# Shaping an antibody against a DUF3303 family protein

Let's begin with a methionine, the target's very first residue, which brings a flexible, oily side chain to the site. Our target is a DUF3303 family protein from a Saprospiraceae bacterium, and our binder is an antibody Fv. Nothing is assayed here; structures and binding effects alike are predictions.

The target: MTFLVIEKFNKDKIKLLYQRLEKEGRLMPEGIEYISSWIDIDITTCYQIVKGANIGQIQEWLTRWAGFAEFEIIPVIDSATASKIVLSEESQELKFC

The starting design: VH: QVQLVQSGAEVKKPGSSVKVSCKASGGDLSLYAMSWVRQAPGQGLEWMGSISLREDSINYAQKFQGRVTITADESTSTAYMELSSLRSEDTAVYYCAREYILPFDHWGQGTLVTVSS VL: DIQMTQSPSSVSASVGDRVTITCRASQGVSKYVNWYQQKPGKAPKLLIYAASKLYSGVPSRFSGSGSGTDFTLTISSLQPEDFATYYCQQMYGPSTFGQGTKVEIK

A model of the two together, with the target as the first chain:
Amino acid sequence: MTFLVIEKFNKDKIKLLYQRLEKEGRLMPEGIEYISSWIDIDITTCYQIVKGANIGQIQEWLTRWAGFAEFEIIPVIDSATASKIVLSEESQELKFC
Amino acid sequence: QVQLVQSGAEVKKPGSSVKVSCKASGGDLSLYAMSWVRQAPGQGLEWMGSISLREDSINYAQKFQGRVTITADESTSTAYMELSSLRSEDTAVYYCAREYILPFDHWGQGTLVTVSS
Amino acid sequence: DIQMTQSPSSVSASVGDRVTITCRASQGVSKYVNWYQQKPGKAPKLLIYAASKLYSGVPSRFSGSGSGTDFTLTISSLQPEDFATYYCQQMYGPSTFGQGTKVEIK
Repeated sequence: MTFLVIEKFNKDKIKLLYQRLEKEGRLMPEGIEYISSWIDIDITTCYQIVKGANIGQIQEWLTRWAGFAEFEIIPVIDSATASKIVLSEESQELKFC
Repeated sequence: QVQLVQSGAEVKKPGSSVKVSCKASGGDLSLYAMSWVRQAPGQGLEWMGSISLREDSINYAQKFQGRVTITADESTSTAYMELSSLRSEDTAVYYCAREYILPFDHWGQGTLVTVSS
Repeated sequence: DIQMTQSPSSVSASVGDRVTITCRASQGVSKYVNWYQQKPGKAPKLLIYAASKLYSGVPSRFSGSGSGTDFTLTISSLQPEDFATYYCQQMYGPSTFGQGTKVEIK
């Protein structure tokens, strides 16, 4: 599964976060794949795309970064897949909440 | 509209293998994750593993690792589950269940596999 | 693996009764819990997803609640067609089901 991880930095620990990242890497357990990450221009929030088997695996990884940021984990799909779902006849019977 | 149609019941001897099919009629298998769930007589539901063509991934329950193989054929819109080294405790109804937008919103009719000496 | 423990294992109830079924996870699963109804000889049917969201076409007498480790399915006024076995499921980790709760007519 693909996940968007939204990381709202603890402003008092941004430098420490980047120092740890430089020295130790992302500390991802086996089975999590880094895809990409983007930081807002004010350096307050990271938007990271990763792959993993389930949300619990992603949460286990993020516990290794507790205190450096607040995390939100959102399961996502790419735009091509979303287009196929929305335009399919089957999806006309399904309603998103 | 979408229907999951499974292969027929099977009687197997211990030590053999069984391969159960699940055809997704009226849907696009490339957009699904397909899970296999079994239910022994009078017992509860047990997840065995899943294949996602959407995510290009396969996951197995630890209990079945090494005995179960889950595959799919997009051209026939069919998922398969093969269970090897069958034992009497593998006697169960085997279901396929899809995850599309919602978890396990459609299930196959079930396939009874009987393992007897 | 995350264990899901359902309680009670069976309920004897009358039409019109309020029925409450609980499910406890061996560790936190956030809101990644679903509920299913199964009648004899039939495949399970999805009732509730994400702990509390009602699947399309499911009667409003069914409701779900909980987050973390403790989850509840409630049938506010039991109907004749509600006599079945009910299962909880977590999808936080590798999926596991509760052992089931049979709702029987008194």

Numbering runs sequentially along each chain, and antibody residues are marked heavy or light. At the outset, heavy E55 meets target M1 and T2, heavy Y100 and I101 rest against target I85, and light Y32 and Y92 against target I55.

## Light Y to W at position 32

This mutation is predicted to be harmless, but no improvement, so we keep the tyrosine. In CDR-L1, the larger ring still touches target I55 and also reaches P75, without evident benefit.

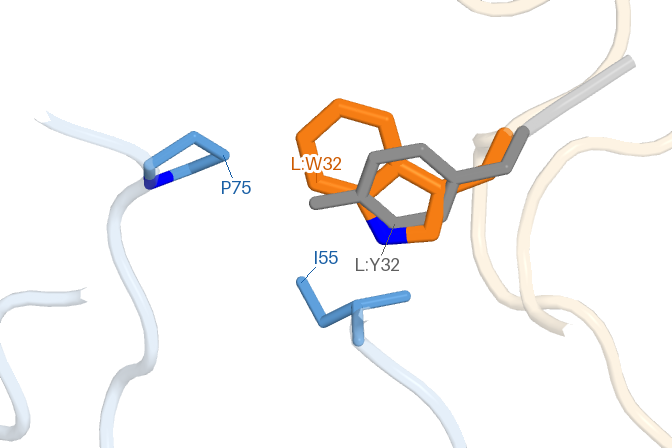
Light Y (gray) to W (orange) at position 32, with target I55 and P75 in blue. Here and below, any dashes link polar atoms that lie close in one sampled model; the description keeps to bonds found in a majority of the models.

## Heavy G to P at position 27, light G to R at position 93

The variant is far inferior by the score. Heavy G27 in CDR-H1 only grazes target E90, as light G93 in CDR-L3 does target N54. Afterward, the antibody cannot be placed reliably. Perhaps one loop needs glycine's backbone freedom.

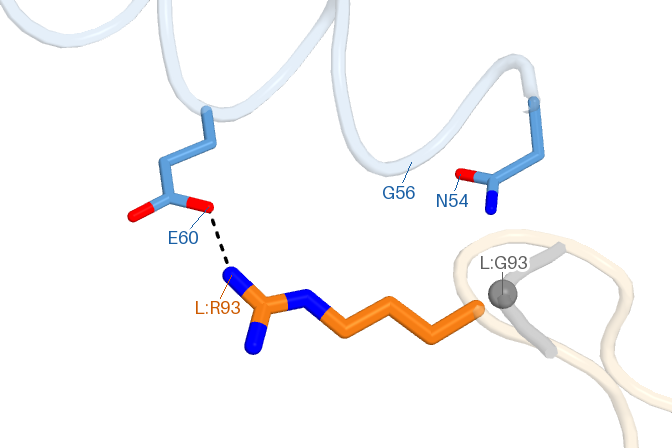
Light G to R at position 93, with target N54, G56 and E60.

## Heavy I to F at position 101, light Y to I at position 32

This pair is predicted to weaken binding greatly. Beforehand, heavy I101 in CDR-H3 lies against target I85 and F96, and light Y32 against target I55. The new arrangement is too uncertain to explain the loss.

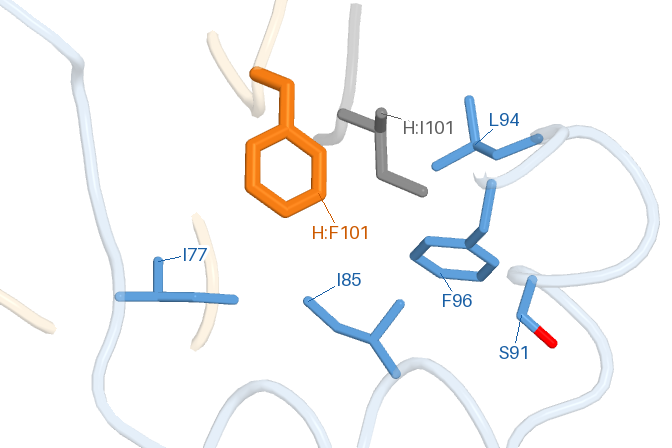
Heavy I to F at position 101, with target I85, L94 and F96.

## Heavy R to I at position 54, heavy Y to L at position 100

These mutations are expected to hurt. Heavy R54 in CDR-H2 leans on target T81, while heavy Y100 hydrogen-bonds to target S88 and S91. Leucine lacks that hydroxyl, but without a trustworthy new pose the cause stays open.

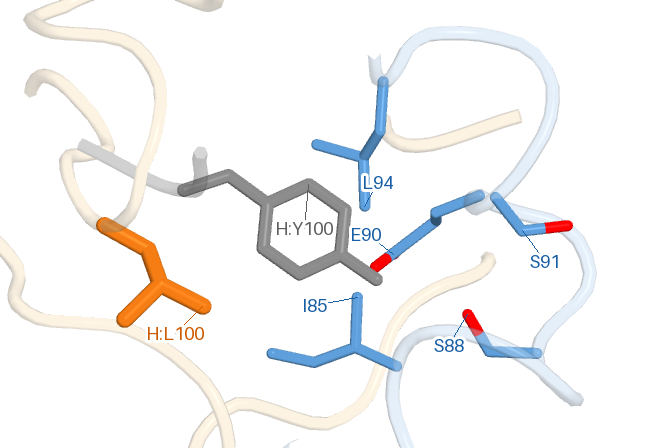
Heavy Y to L at position 100, with target I85, S88, E90 and S91.

## Heavy P to S at position 103, light P to Y at position 94

This variant is superior by the score and becomes the running best. In CDR-L3, a proline brushing target N54 gives way to a ring resting on target A53. Heavy position 103 makes no lasting contact either way.

The antibody also shifts. Heavy E55 gains a salt bridge to target K51, heavy L102 meets target M1, and light Y92 adds a backbone hydrogen bond to target I55. Heavy L31 leaves target I85, and heavy E55 releases the backbone of target T2. Either mutation could be responsible.

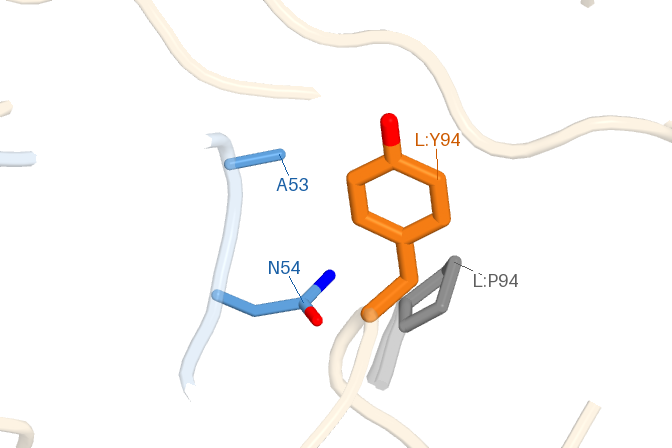
Light P to Y at position 94, with target A53 and N54.

## Heavy Y to F at position 100, light Y to L at position 94

Together, these are predicted to be harmful. Heavy Y100 now lies against target I85, L94 and F96, and phenylalanine loses target L94. The light-chain leucine gives up target A53 and merely skims N54. Either loss of packing might matter.

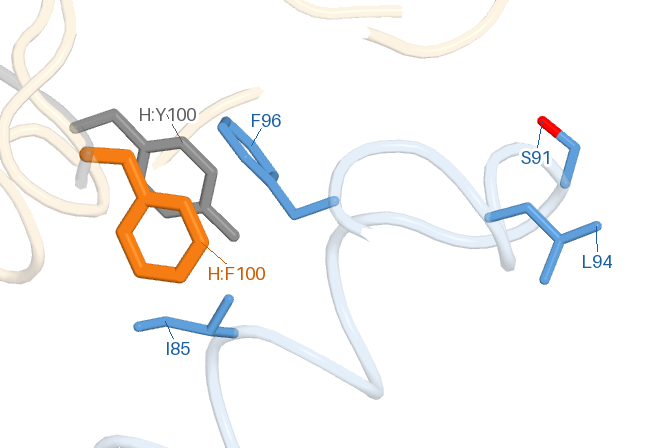
Heavy Y to F at position 100, with target I85, L94 and F96.

## Heavy Y to Q at position 100, light S to K at position 56

The variant is about level by the score, so the running best stands. Glutamine sheds most of the ring's packing, while lysine in CDR-L2 touches target E93 as serine does. A shift returns heavy L31 to target I85, possibly compensating.

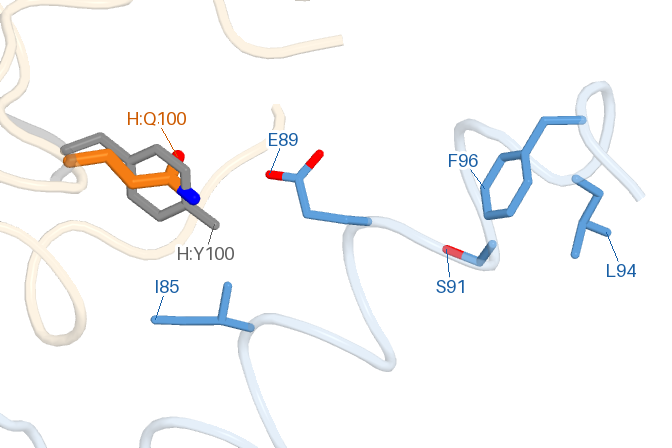
Heavy Y to Q at position 100, with target I85, L94 and F96.

## Heavy I to R at position 101

This mutation is predicted to strengthen binding, and we carry it forward. Isoleucine sits against target L94 and F96, yet arginine finds no consistent partner. The gain belongs to this mutation alone, but the contacts don't explain it.

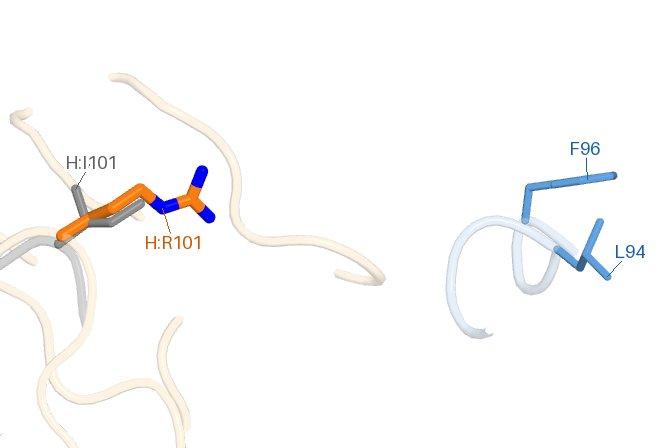
Heavy I to R at position 101, with target L94 and F96.

## Heavy S to N at position 57, heavy E to M at position 99

The pair is inferior by the score. Both positions hardly reach target M1, before or after, and heavy N59 gains contact with target A53. Nothing there accounts for the decline.

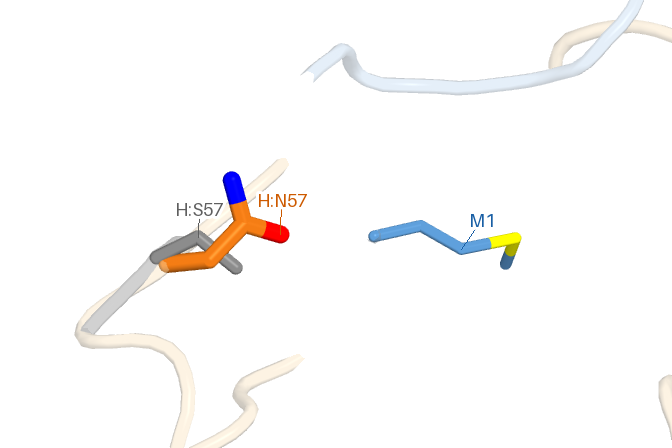
Heavy S to N at position 57, with target M1.

## Heavy E to W at position 99

This mutation is expected to hurt. Tryptophan, like glutamate, only grazes target M1. With both hydrophobic replacements appearing in poorer variants, we might infer that glutamate supports the shape of CDR-H3.

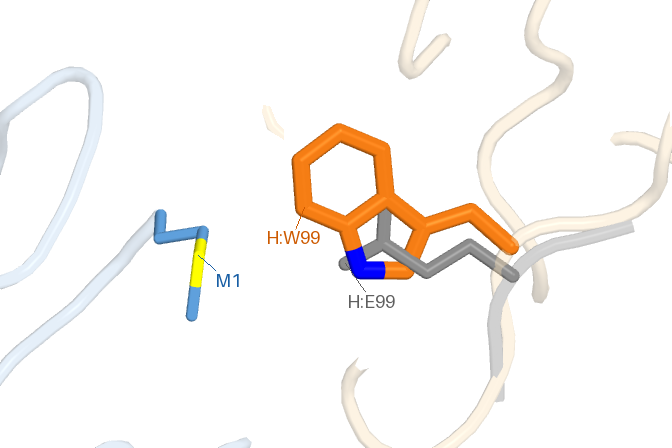
Heavy E to W at position 99, with target M1.

## Heavy E to Y at position 55, light Y to N at position 94

Binding is predicted to weaken sharply. Heavy E55 fits against target M1, hydrogen-bonds to T2 and pairs with the charge of K51; tyrosine manages only glancing contacts. Meanwhile, light position 94 trades packing against target A53 for a hydrogen bond to N54.

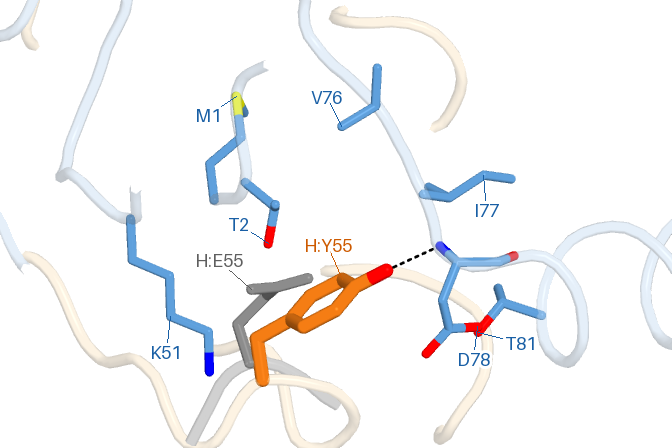
Heavy E to Y at position 55, with target M1, T2, K51 and I77.

## Heavy E to L at position 55, heavy S to G at position 57

This variant is predicted to be very harmful. Leucine stays against target M1 but cannot supply the hydrogen bond or salt bridge, and glycine loses serine's faint touch on M1. Glutamate's polar contacts look important, although it is never replaced alone.

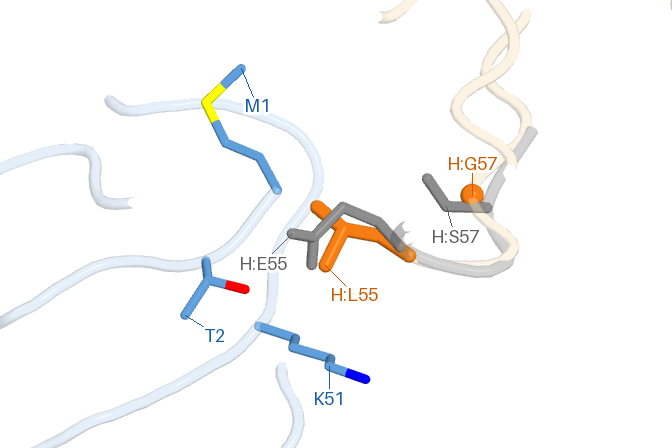
Heavy E to L at position 55 and S to G at position 57, with target M1, T2 and K51.

## Heavy L to Q at position 31, light G to R at position 93

By the score, this pair is far inferior. Glutamine in CDR-H1 keeps leucine's contact with target K84 and adds a hydrogen bond to T81. Arginine, unlike glycine, hydrogen-bonds to the backbone of target G56 and forms a salt bridge with E60. Notice that richer contacts can accompany a much poorer prediction, which they leave unexplained.

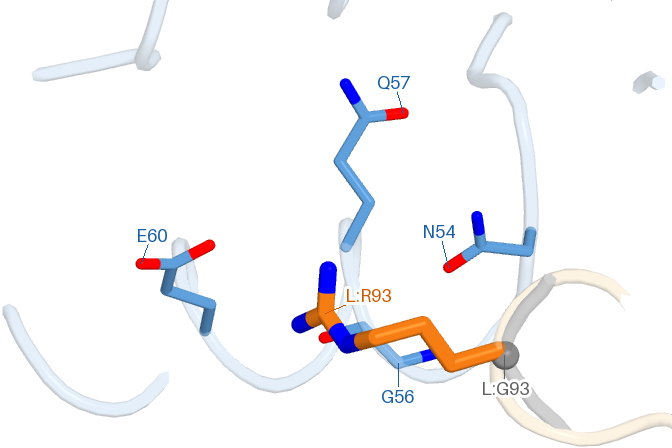
Light G to R at position 93, with target N54, G56 and E60.

## Heavy S to D at position 57, light G to P at position 93

These mutations are expected to hurt badly. The original residues scarcely touch target M1 and N54, respectively, and no dependable pose emerges afterward. Proline may restrict a backbone that needs glycine, though the aspartate could also contribute.

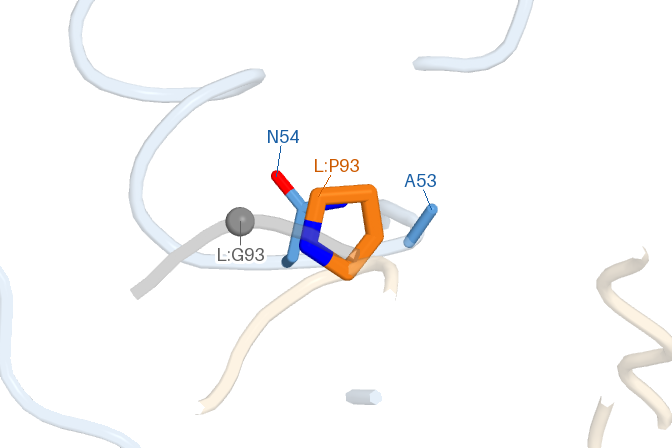
Light G to P at position 93, overlaid on the earlier design's pose, with target A53 and N54.

## Heavy S to M at position 57, heavy L to V at position 102

The pair is predicted to be helpful and joins the running best. Methionine reaches target G52, where serine only brushes M1. The shorter valine keeps target P75 but releases M1.

Heavy E55 loses its salt bridge to target K51 and gains hydrogen bonds to the backbone of M1 and T2, while heavy L31 picks up target T81. Perhaps those hydrogen bonds matter more than the charge pairing.

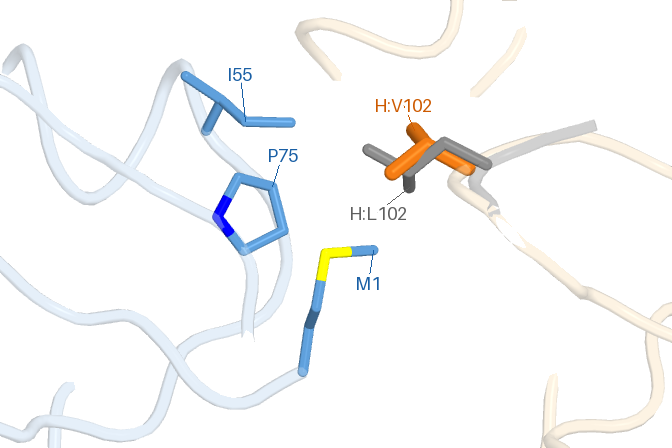
Heavy L to V at position 102, with target M1, I55 and P75.

## Heavy Y to R at position 32

This CDR-H1 mutation is predicted to weaken binding. Arginine retains contact with target I85 and adds a salt bridge to E89. The antibody moves, and heavy R54 gains bonds to target D78 and T81. Exposed salt bridges compete with water, so these may not repay losing the ring.

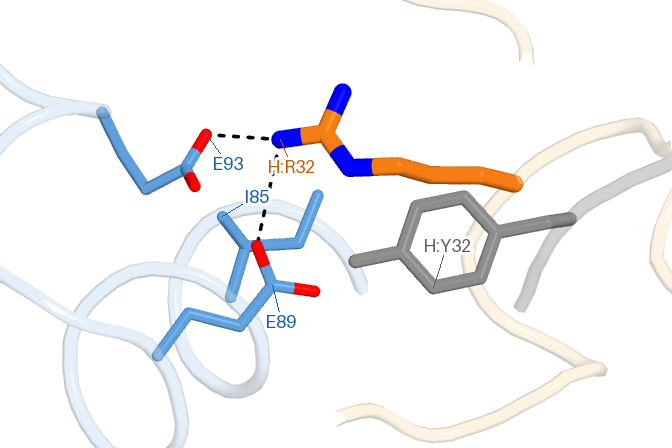
Heavy Y to R at position 32, with target I85, E89 and E93.

## Heavy Y to F at position 32, light G to Y at position 93

The variant is inferior by the score. Phenylalanine preserves packing against target I85, the new tyrosine reaches target G56, and the pose changes. Losing the hydroxyl or the glycine could be the cost.

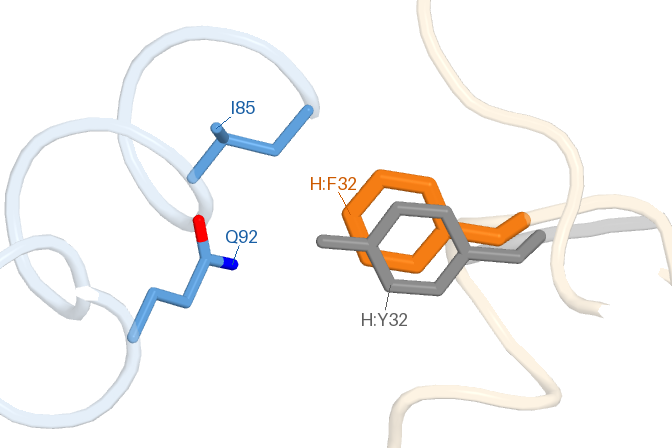
Heavy Y to F at position 32, with target I85 and Q92.

## Light Y to W at position 32, revisited

On this background, the mutation is predicted to be harmless but isn't kept. Both rings cover target I55 and P75, so the extra bulk seems to add little.

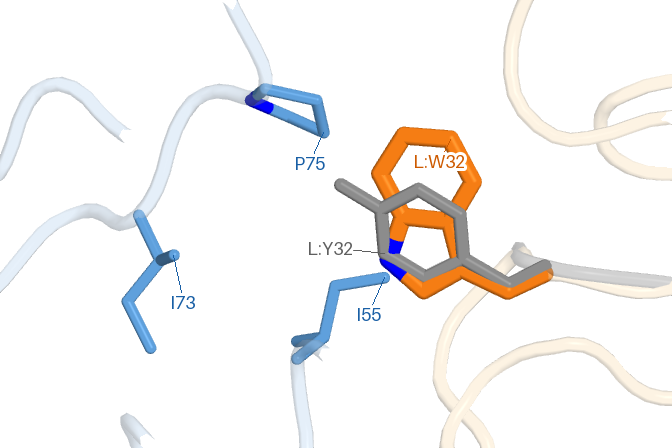
Light Y to W at position 32, with target I55, I73 and P75.

## What this target wants

The overall best carries heavy M57, R101, V102 and S103, plus light Y94. It is far superior to the start by the score, with moderate confidence in its predicted interface.

The final design: VH: QVQLVQSGAEVKKPGSSVKVSCKASGGDLSLYAMSWVRQAPGQGLEWMGSISLREDMINYAQKFQGRVTITADESTSTAYMELSSLRSEDTAVYYCAREYRVSFDHWGQGTLVTVSS VL: DIQMTQSPSSVSASVGDRVTITCRASQGVSKYVNWYQQKPGKAPKLLIYAASKLYSGVPSRFSGSGSGTDFTLTISSLQPEDFATYYCQQMYGYSTFGQGTKVEIK

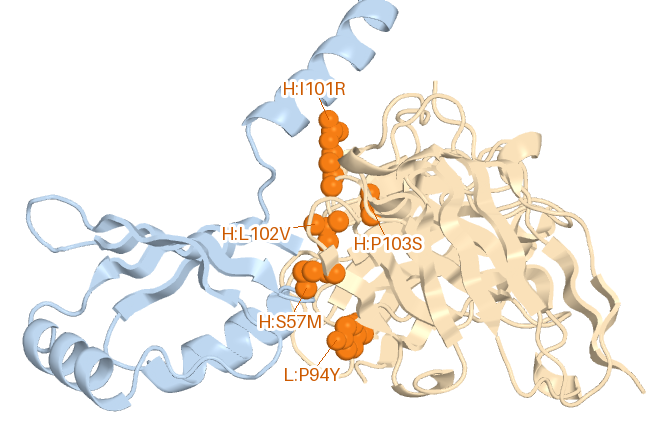
The final complex, with the target pale blue, the antibody pale orange and the changed side chains as orange spheres.

The predictions favor glutamate at heavy position 55, hydrogen-bonding to target M1 and T2, and the backbone of light Y92 paired with target I55 and G56. Around these, they favor packing: an aromatic ring at light position 32 against target I55 and P75, light Y94 against target A53, heavy M57 against target G52, and heavy V102 against target P75. Those last three come from paired mutations, so their individual worth is uncertain.

Along the target helix bearing T81, K84 and I85, heavy L31, Y32, R54 and Y100 supply the packing. At heavy position 101, arginine is preferred to isoleucine despite having no steady partner.

Finally, the predictions argue against hydrophobic replacements for heavy E55 or E99, and against arginine at heavy position 32. They also favor keeping light G93, since every variant replacing it fares worse, though each carries another mutation too.